# Mutating a minibinder against a TusA family sulfurtransferase

The target is a sulfurtransferase TusA family protein from Sulfuritalea sp.

Target sequence: MTDNATVTLDTSGLPCPAPLLGAKKLVDDLQPGQVLKLISDCQGTADDLFAWAKYTGNQVLDSKKLADGKTAYLIQRAGSAAATPIAHVTLDMRGVSCPGPIVQAKKLLEGMKAGEVLQLVSDCPGSADDIVSWAKAGAAELLFSHETGKGIHEFYLRRK

Starting binder sequence: QPLRYYRNSETFRELERVAREFLENLGDIRLIIRAARALIRFLREGPRSREERRFARFIARLLAYAIKEYIRERRRRRQ

Co-folded model of the target and the binder:
């Protein structure tokens, strides 16, 4: 983990969601692209941060376990607000090898109404390249994609 | 194999839309009220997945802190 953070906040000893609340306050005062290092020892911090980052466009760049049950997170202030689309259907294909996620997403999209949005969750390598190629072929529009930092990707696909 | 997909309910999608605004401005009483109403409507229908329950719990915990902070700030200004 790099030490290029603009500011560090140590919330050790505070219960969730206090680490997130402190992080949000500091990140909102950062310039776009600047990084907060957050230290927390409450078990729910990762889940809180990823949920918050998803909907606010901020990014958890890295996490590293430290001694004594603590974890350090690097959180970057967004350069621009990115709006995650609201999905009508969620397809969870974690643990399924490529090309399974794409095959199942295609099948599911064929049964959806035009304009509906599918959220595809996948952890197989190469999913992004496969989806870009498939969307270019005209079957669906890729609206947004997001990585959650553990090799898990979320893709938002609109049925054309 | 077991179903890996589900259709997100209208009440869940509404909760997501309101939550996006609320997460940007935790001190806005109008957003606190809207988020609380959206959460209640979703919970009456019932979460259908672990992820939905986790998201609802996350929003509920943030609402609790936001309400406490709102009350604390109003008391400080009156004193």
């Amino acid at each position: 983990m790099t030490d290029n953070a603009t500011v560090t906040l140590d919330t050790s000893g505070l219960p969730c969601p206090a680490p997130l609340l402190g992080a949000k306050k500091l990140v909102d005062d950062l310039q776009p692209g600047q990084v907060l290092k957050l230290i927390s020892d409450c078990q729910g911090t990762a889940d809180d941060l990823f949920a918050w980052a998803k909907y606010t466009g901020n990014q958890v760049l890295d996490s590293k376990k430290l001694a004594d049950g603590k974890t350090a997170y690097l959180i970057q202030r967004a350069g621009s607000a990115a709006a995650t689309p609201i999905a009508h259907v969620t397809l969870d294909m974690r643990g399924v090898s490529c090309p399974g996620p794409i095959v199942q997403a295609k099948k599911l999209l064929e049964g959806m109404k035009a304009g509906e949005v599918l959220q595809l969750v996948s952890d197989c390598p190469g999913s992004a390249d496969d989806i870009v190629s498939w969307a270019k072929a005209g079957a669906a529009e890729l609206l947004f994609s997001h990585e959650t930092g553990k090799g898990i990707h979320e893709f938002y696909l609109r049925r054309k | 194999q077991p179903l890996r997909y589900y259709r997100n309910s209208e009440t869940f999608r509404e909760l997501e839309r309101v939550a996006r605004e609320f997460l940007e401005n935790l001190g806005d009483i109008r957003l606190i009220i809207r988020a609380a109403r959206a959460l209640i409507r979703f919970l009456r229908e019932g979460p259908r997945s672990r992820e939905e329950r986790r998201f609802a719990r996350f929003i509920a915990r943030l609402l609790a802190y936001a309400i406490k902070e709102y009350i604390r700030e109003r008391r400080r200004r009156r004193q």

All structures were computed, and every effect on binding is a prediction drawn from the modelled interface, not a measurement.

1. The starting binder, which served as the template, received R4W and F58Y, and predicted affinity fell sharply. In the template, Arg4 hydrogen-bonded to the backbone of target Asp92 and Arg94, while Phe58 lay against target Leu20, Asp48, Ala51 and Trp52. The mutant could not be placed reliably on the target, so neither the bulky indole nor the added hydroxyl could be singled out as the cause.

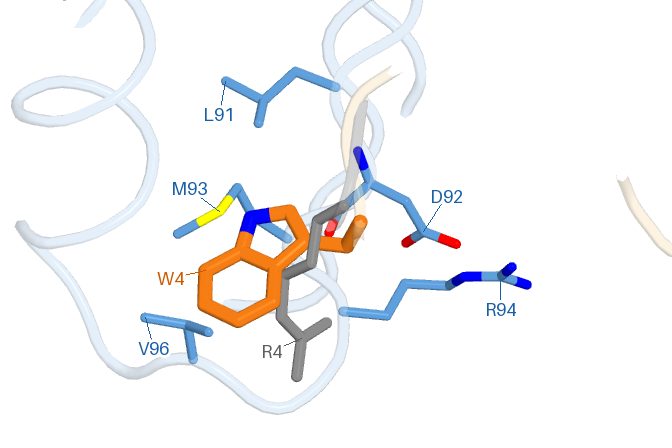
R4W near target Asp92, Met93 and Arg94, with the old side chain in gray, the new one in orange and target residues in blue. In every panel, a dashed line is a polar contact in that particular model; a bond that most other predictions lack is treated as absent in the text.

2. With E16R, computed binding went down. Arg16 still rested on target Tyr55 and Ile86 but lacked the hydrogen bond that Glu16 had made to Tyr55. A carboxylate can accept a bond from a tyrosine hydroxyl, whereas arginine is a donor, which may explain the loss. Farther along the binder, Glu24 and Leu26 also lost packing contacts.

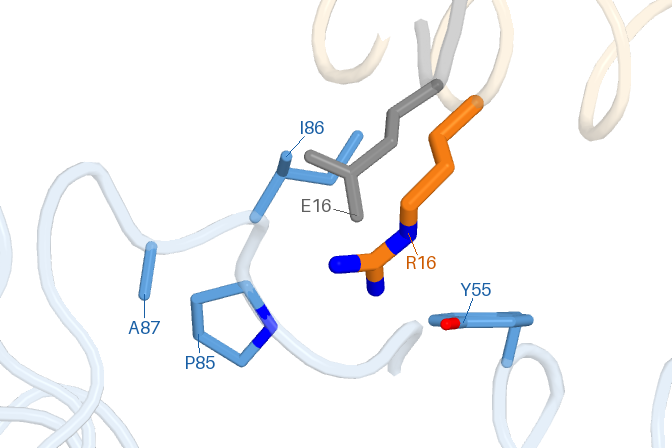
E16R beside target Tyr55 and Ile86.

3. Combining R4E, E24R and L62F weakened the modelled interaction. Glu4 kept the backbone pairing with target Asp92 but lost arginine's additional bonds to the target backbone, and it brought a negative charge near that aspartate. Arg24 added a hydrogen bond to the backbone of target Thr56. Phe62 touched target Leu20 and Leu21, where leucine had touched Pro17 and Leu20, and binder Phe58 lost contact with Leu20. Any of these mutations could have contributed.

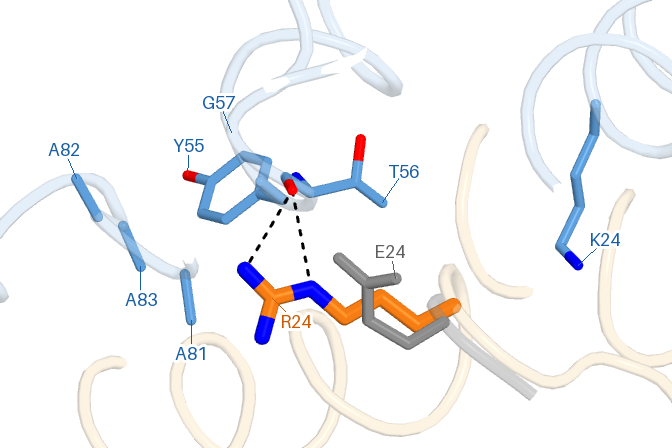
E24R near target Lys24, Tyr55 and Thr56.

4. L62Y alone caused a steep fall in predicted affinity. Leu62, in the binder's third helix, had fitted against target Pro17 and Leu20, and with tyrosine no dependable binding arrangement emerged. This nonpolar patch probably suits a compact aliphatic side chain better than a large ring, a reading consistent with the previous mutant.

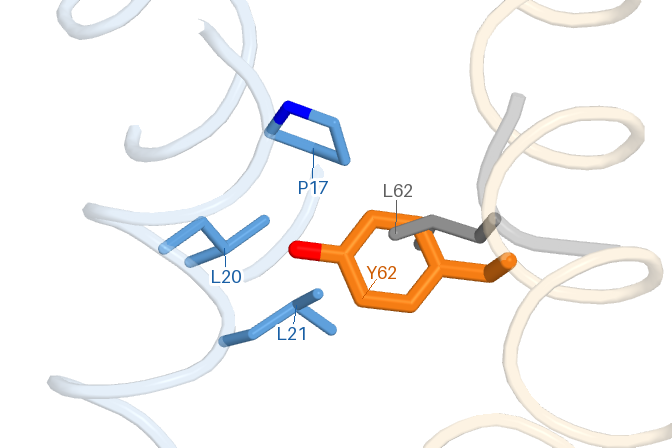
L62Y with target Pro17, Leu20 and Leu21.

5. F58V left computed binding about the same. The smaller valine gave up target Leu20 and Trp52, kept Asp48 and Ala51, and reached Asp47. Meanwhile, binder Leu23 met target Trp52 and binder Phe55 met target Ala51, perhaps making up for the missing ring. The template retained Phe58.

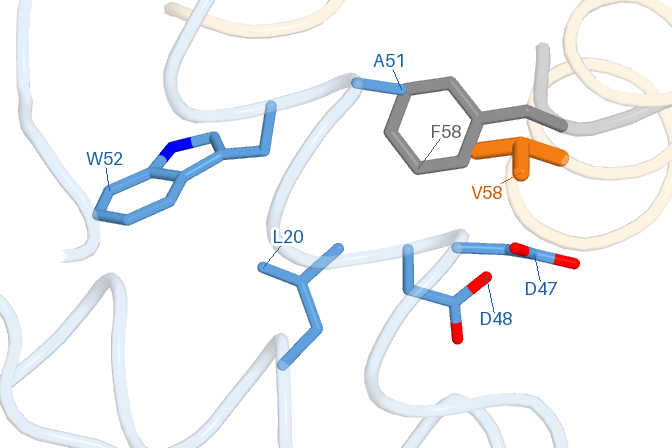
F58V among target Leu20, Asp47, Asp48, Ala51 and Trp52.

6. The mutant bearing Y6S, N8S and L23I showed a much weaker modelled interaction. In the template, Tyr6 and Asn8 paired backbone to backbone with target Thr90 and His88 and also leaned on those residues, while Leu23 touched target Tyr55. The mutant's position on the target was uncertain. Shortening side chains along the paired strand may have loosened it, but the β-branched isoleucine in the first helix could also have been responsible.

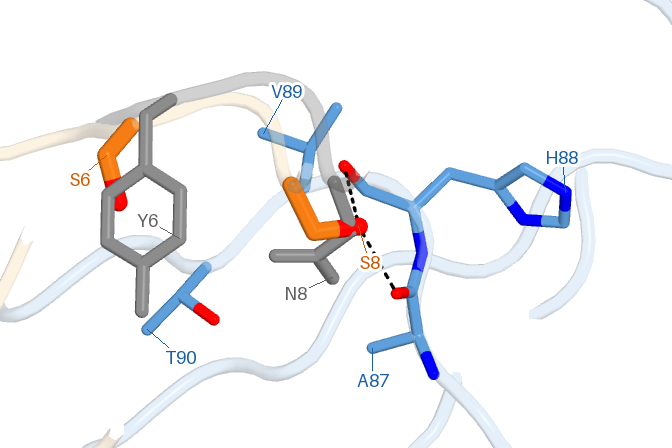
N8S and Y6S alongside target Ala87, His88, Val89 and Thr90.

7. Predicted affinity hardly moved with R54Q. Binder Arg54 had only grazed target Asp47, and glutamine made no lasting contact, so the positive charge apparently contributed little. The mutation was not kept.

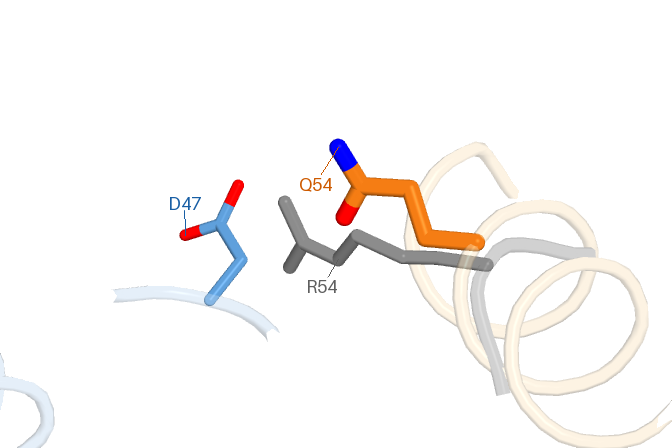
R54Q near target Asp47.

8. R13L lowered computed binding. Arg13, in the binder's first helix, had stretched across target Ile86 and His88, but leucine reached only His88. New contacts from binder Arg20 to target Tyr55 and Pro85 did not compensate. Arginine's length, and its ability to donate hydrogen bonds, probably suit this target loop.

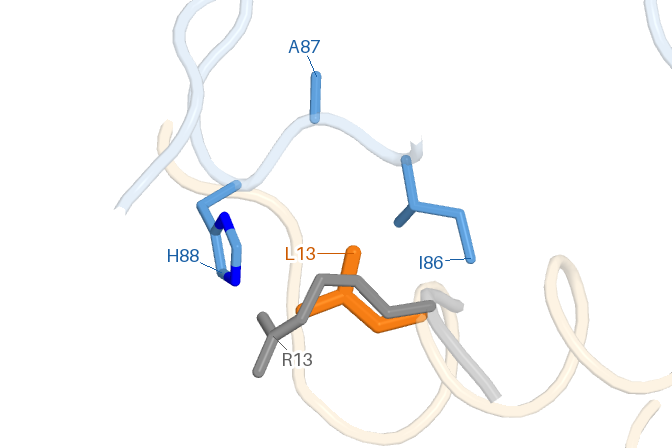
R13L beside target Ile86, Ala87 and His88.

9. With E24L, predicted affinity rose. Leu24 lay against target Thr56, as the glutamate had, although the backbone hydrogen bond to target Lys24 was lost. Binder Arg20 also gained packing against target Tyr55. Leucine may have been favored because it can cover the threonine without shielding a charge from water. This mutant became the template.

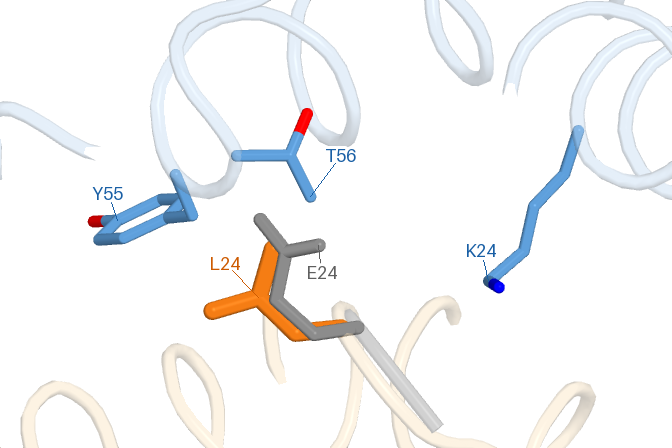
E24L near target Lys24, Tyr55 and Thr56.

10. Y5I made little difference to the modelled interaction and was set aside. Isoleucine preserved the tyrosine's contacts with target Leu91 and Leu108, though binder Arg4 slipped off target Met93. This strand position seemed to need hydrophobic bulk more than an aromatic ring.

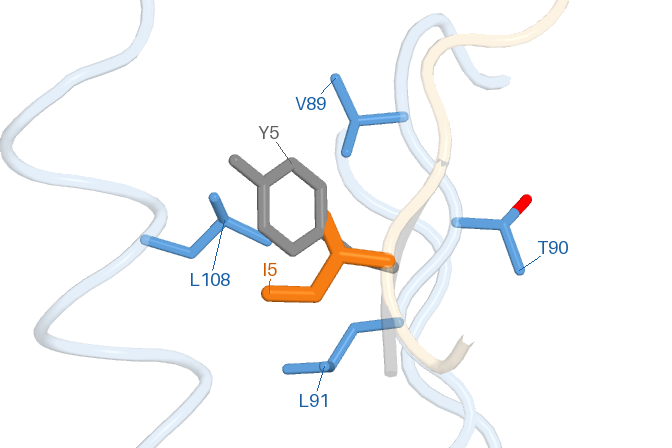
Y5I with target Val89, Leu91 and Leu108.

11. Together, N8D and E51K left predicted affinity essentially unchanged. Asp8 kept the contacts with target His88 and Thr90 but lost the hydrogen bond to the backbone of target Ala87, which binder Arg13 now supplied. At binder position 51, reversing the charge exchanged a salt bridge with target Arg94 for hydrogen bonds to target Thr90 and Gln119. Gains and losses may have cancelled, and neither mutation was adopted.

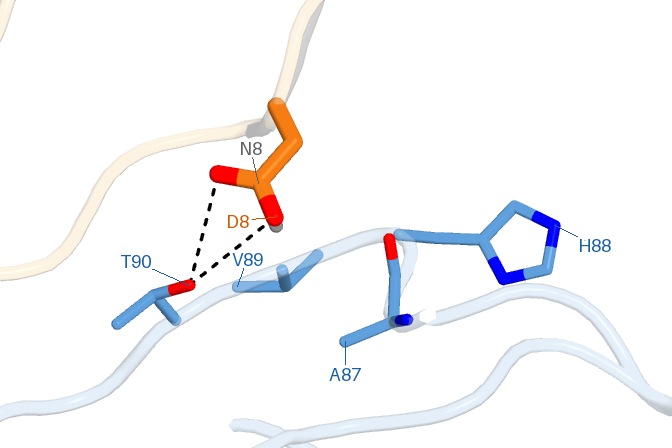
N8D alongside target Ala87, His88 and Thr90.

12. After R20Q and L23Q, computed binding dropped steeply. Gln20 retained most of arginine's contacts, missing only target Ala83. Gln23 merely brushed target Tyr55, on which leucine had rested, and binder Leu24, Leu26 and Leu62 all lost packing. A polar amide beside this aromatic surface may have unsettled the hydrophobic cluster, although L23Q was not tested alone.

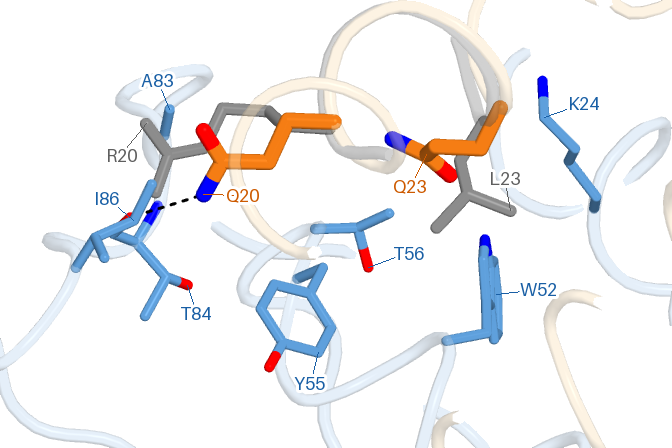
R20Q and L23Q near target Trp52, Tyr55, Ala83, Thr84 and Ile86.

13. The pair N8K and L26M strengthened the modelled interaction. Lys8 kept its backbone pairing and packing with target His88 but lost the bonds to target Ala87 and Thr90, while binder Arg13 gained hydrogen bonds to the backbone of target Ile86 and Ala87. Long, flexible Met26 reached target Leu21 as well as Lys24. The salt bridge from binder Glu51 to target Arg94 disappeared. The mutations could not be credited separately, and both entered the template.

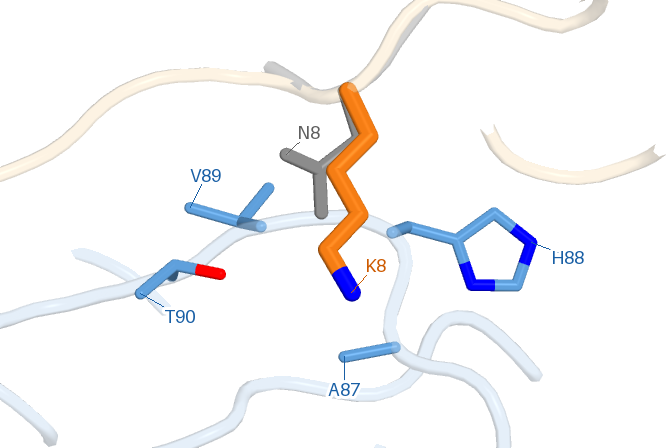
N8K alongside target Ala87, His88 and Thr90.

14. Predicted affinity fell when K8P was combined with the reversions L24E and M26L. Proline has no backbone NH to donate, and Pro8 lost the pairing with target His88, touching target Val89 instead. Binder Arg13 also let go of the target backbone. Glu24 regained the backbone bond to target Lys24, but Leu26 no longer reached target Leu21. Since earlier mutations were undone at the same time, proline's share of the loss was unclear.

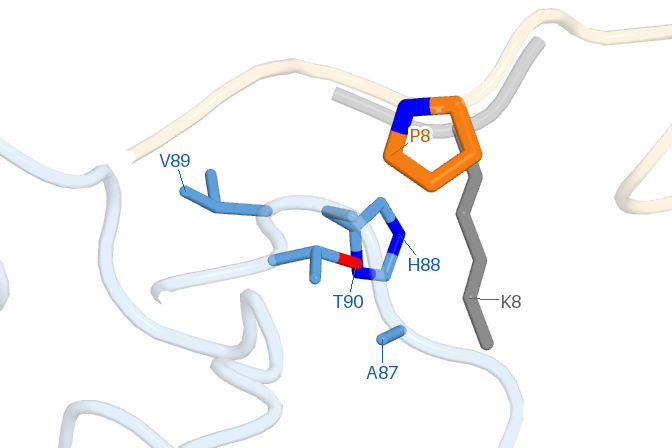
K8P beside target His88 and Val89.

15. With L15F, N25D and E69L, computed binding went up. Binder positions 15 and 69 had no persistent target contact before or after, and Asp25 only skimmed target Lys24. The backbone hydrogen bond to that lysine shifted from binder Leu23 to Leu24. These contacts do not explain the gain, though charge attraction or better packing within the binder might. All three mutations were carried into the template.

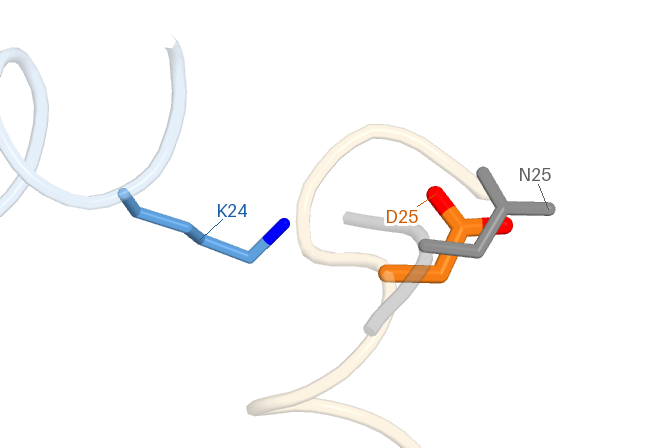
N25D near target Lys24.

16. M26Y weakened the modelled interaction. Tyrosine touched target Leu21 and Lys24 just as methionine had, so the contacts offer no clear reason. A rigid ring may fit this binder loop less comfortably than a flexible chain.

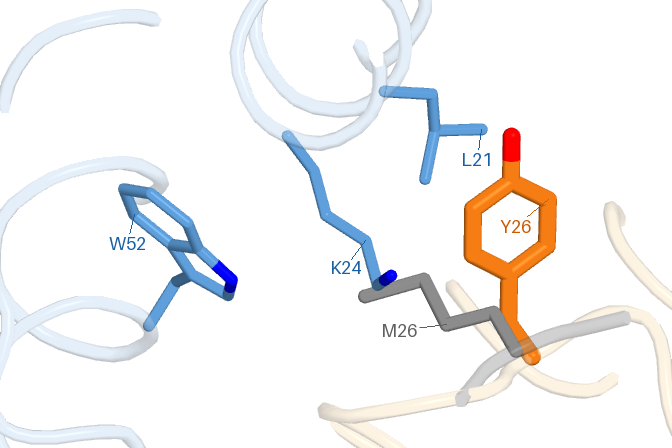
M26Y with target Leu21, Lys24 and Trp52.

17. A mutant carrying P47D, R57Y and Y65E roughly matched the template in predicted affinity and did not replace it. Binder positions 47 and 57 stayed clear of the target. Glu65 lay against target Pro17 and Leu21 as the tyrosine had, presumably using the nonpolar stem of its side chain.

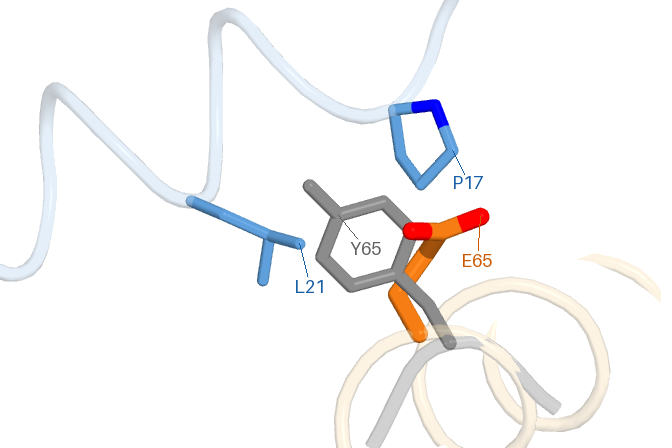
Y65E near target Pro17 and Leu21.

18. Pairing T11G with Y65E likewise left computed binding about level. Binder position 11 made no stable target contact as either residue, and Glu65 again touched target Pro17 and Leu21. The aromatic ring at position 65 thus appeared dispensable, but the template was unchanged.

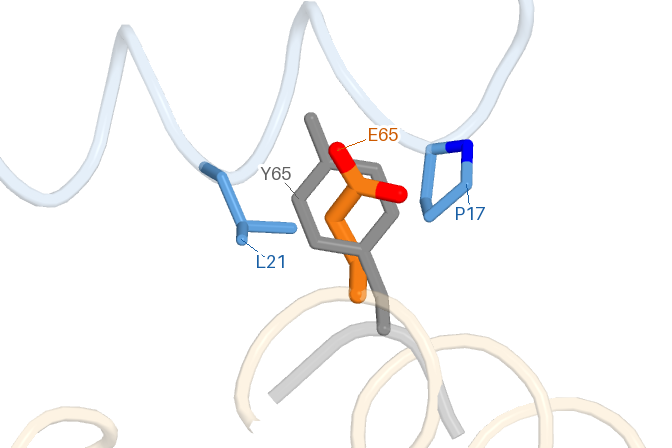
Y65E beside target Pro17 and Leu21.

19. Y6L with E16F sent predicted affinity sharply down. Leu6 preserved the backbone pairing with target Thr90. Phe16 still lay on target Tyr55 and Ile86 but could not hydrogen-bond to the tyrosine, and binder Arg4 lost contact with target Met93. The missing bond echoed E16R and plausibly contributed, although an effect of Y6L could not be excluded.

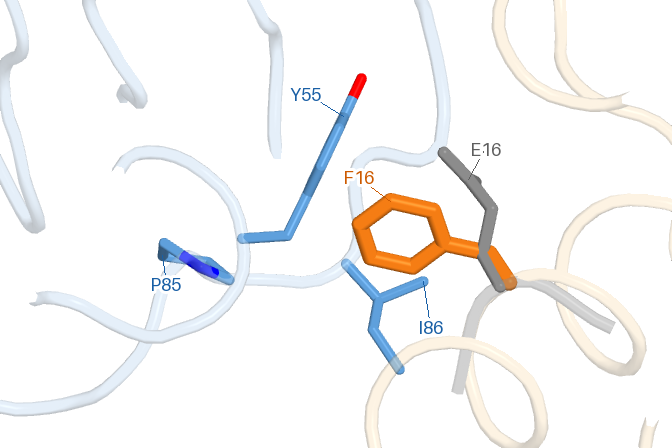
E16F beside target Tyr55 and Ile86.

The best design was mutant 15, which carried N8K, L15F, E24L, N25D, L26M and E69L. Its interface was modelled with confidence, and its predicted affinity was far above that of the starting binder.

Final binder sequence: QPLRYYRKSETFREFERVAREFLLDMGDIRLIIRAARALIRFLREGPRSREERRFARFIARLLAYAIKLYIRERRRRRQ

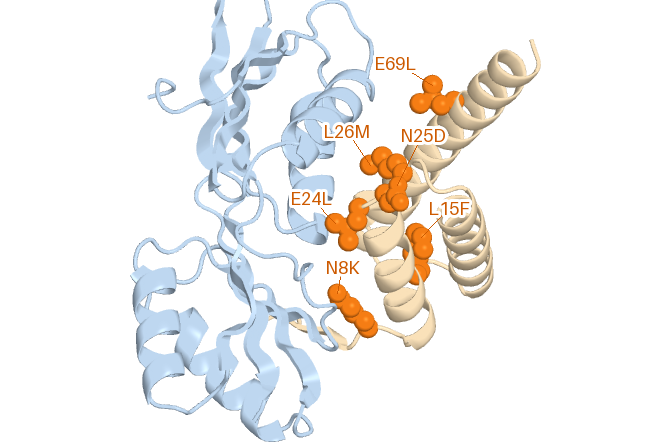
The whole final complex, with the target in pale blue, the binder in pale orange and side chains that differ from the start as orange spheres.

Against this target, the predictions favor a binder that pairs its backbone with target His88, Thr90 and Asp92 through positions 8, 6 and 4. Along that stretch, they support a hydrophobic residue at position 5 and the retention of Arg4 and Tyr6, although those two were changed only in combinations. Proline at position 8 interrupts the pairing.

In the binder's first helix and the following loop, the predictions favor a long arginine at 13 for target Ile86 and His88, and a hydrogen-bonding glutamate at 16 for target Tyr55. Beside these, Arg20 spans target Tyr55 and Ile86, and nonpolar Leu23, Leu24 and Met26 cover target Trp52, Tyr55, Thr56 and Leu21. In the third helix, leucine at 62 suits target Pro17 and Leu20, whereas positions 54, 58 and 65 allow some latitude. Binder Arg7 and Arg61 form salt bridges with target Glu116 and Asp48, but their importance was not tested.

The predictions argue against shortening Arg13, removing the hydrogen bond from Glu16, and placing tyrosine at binder position 26 or 62. Less certainly, they also discourage phenylalanine at 62 and a polar residue at 23.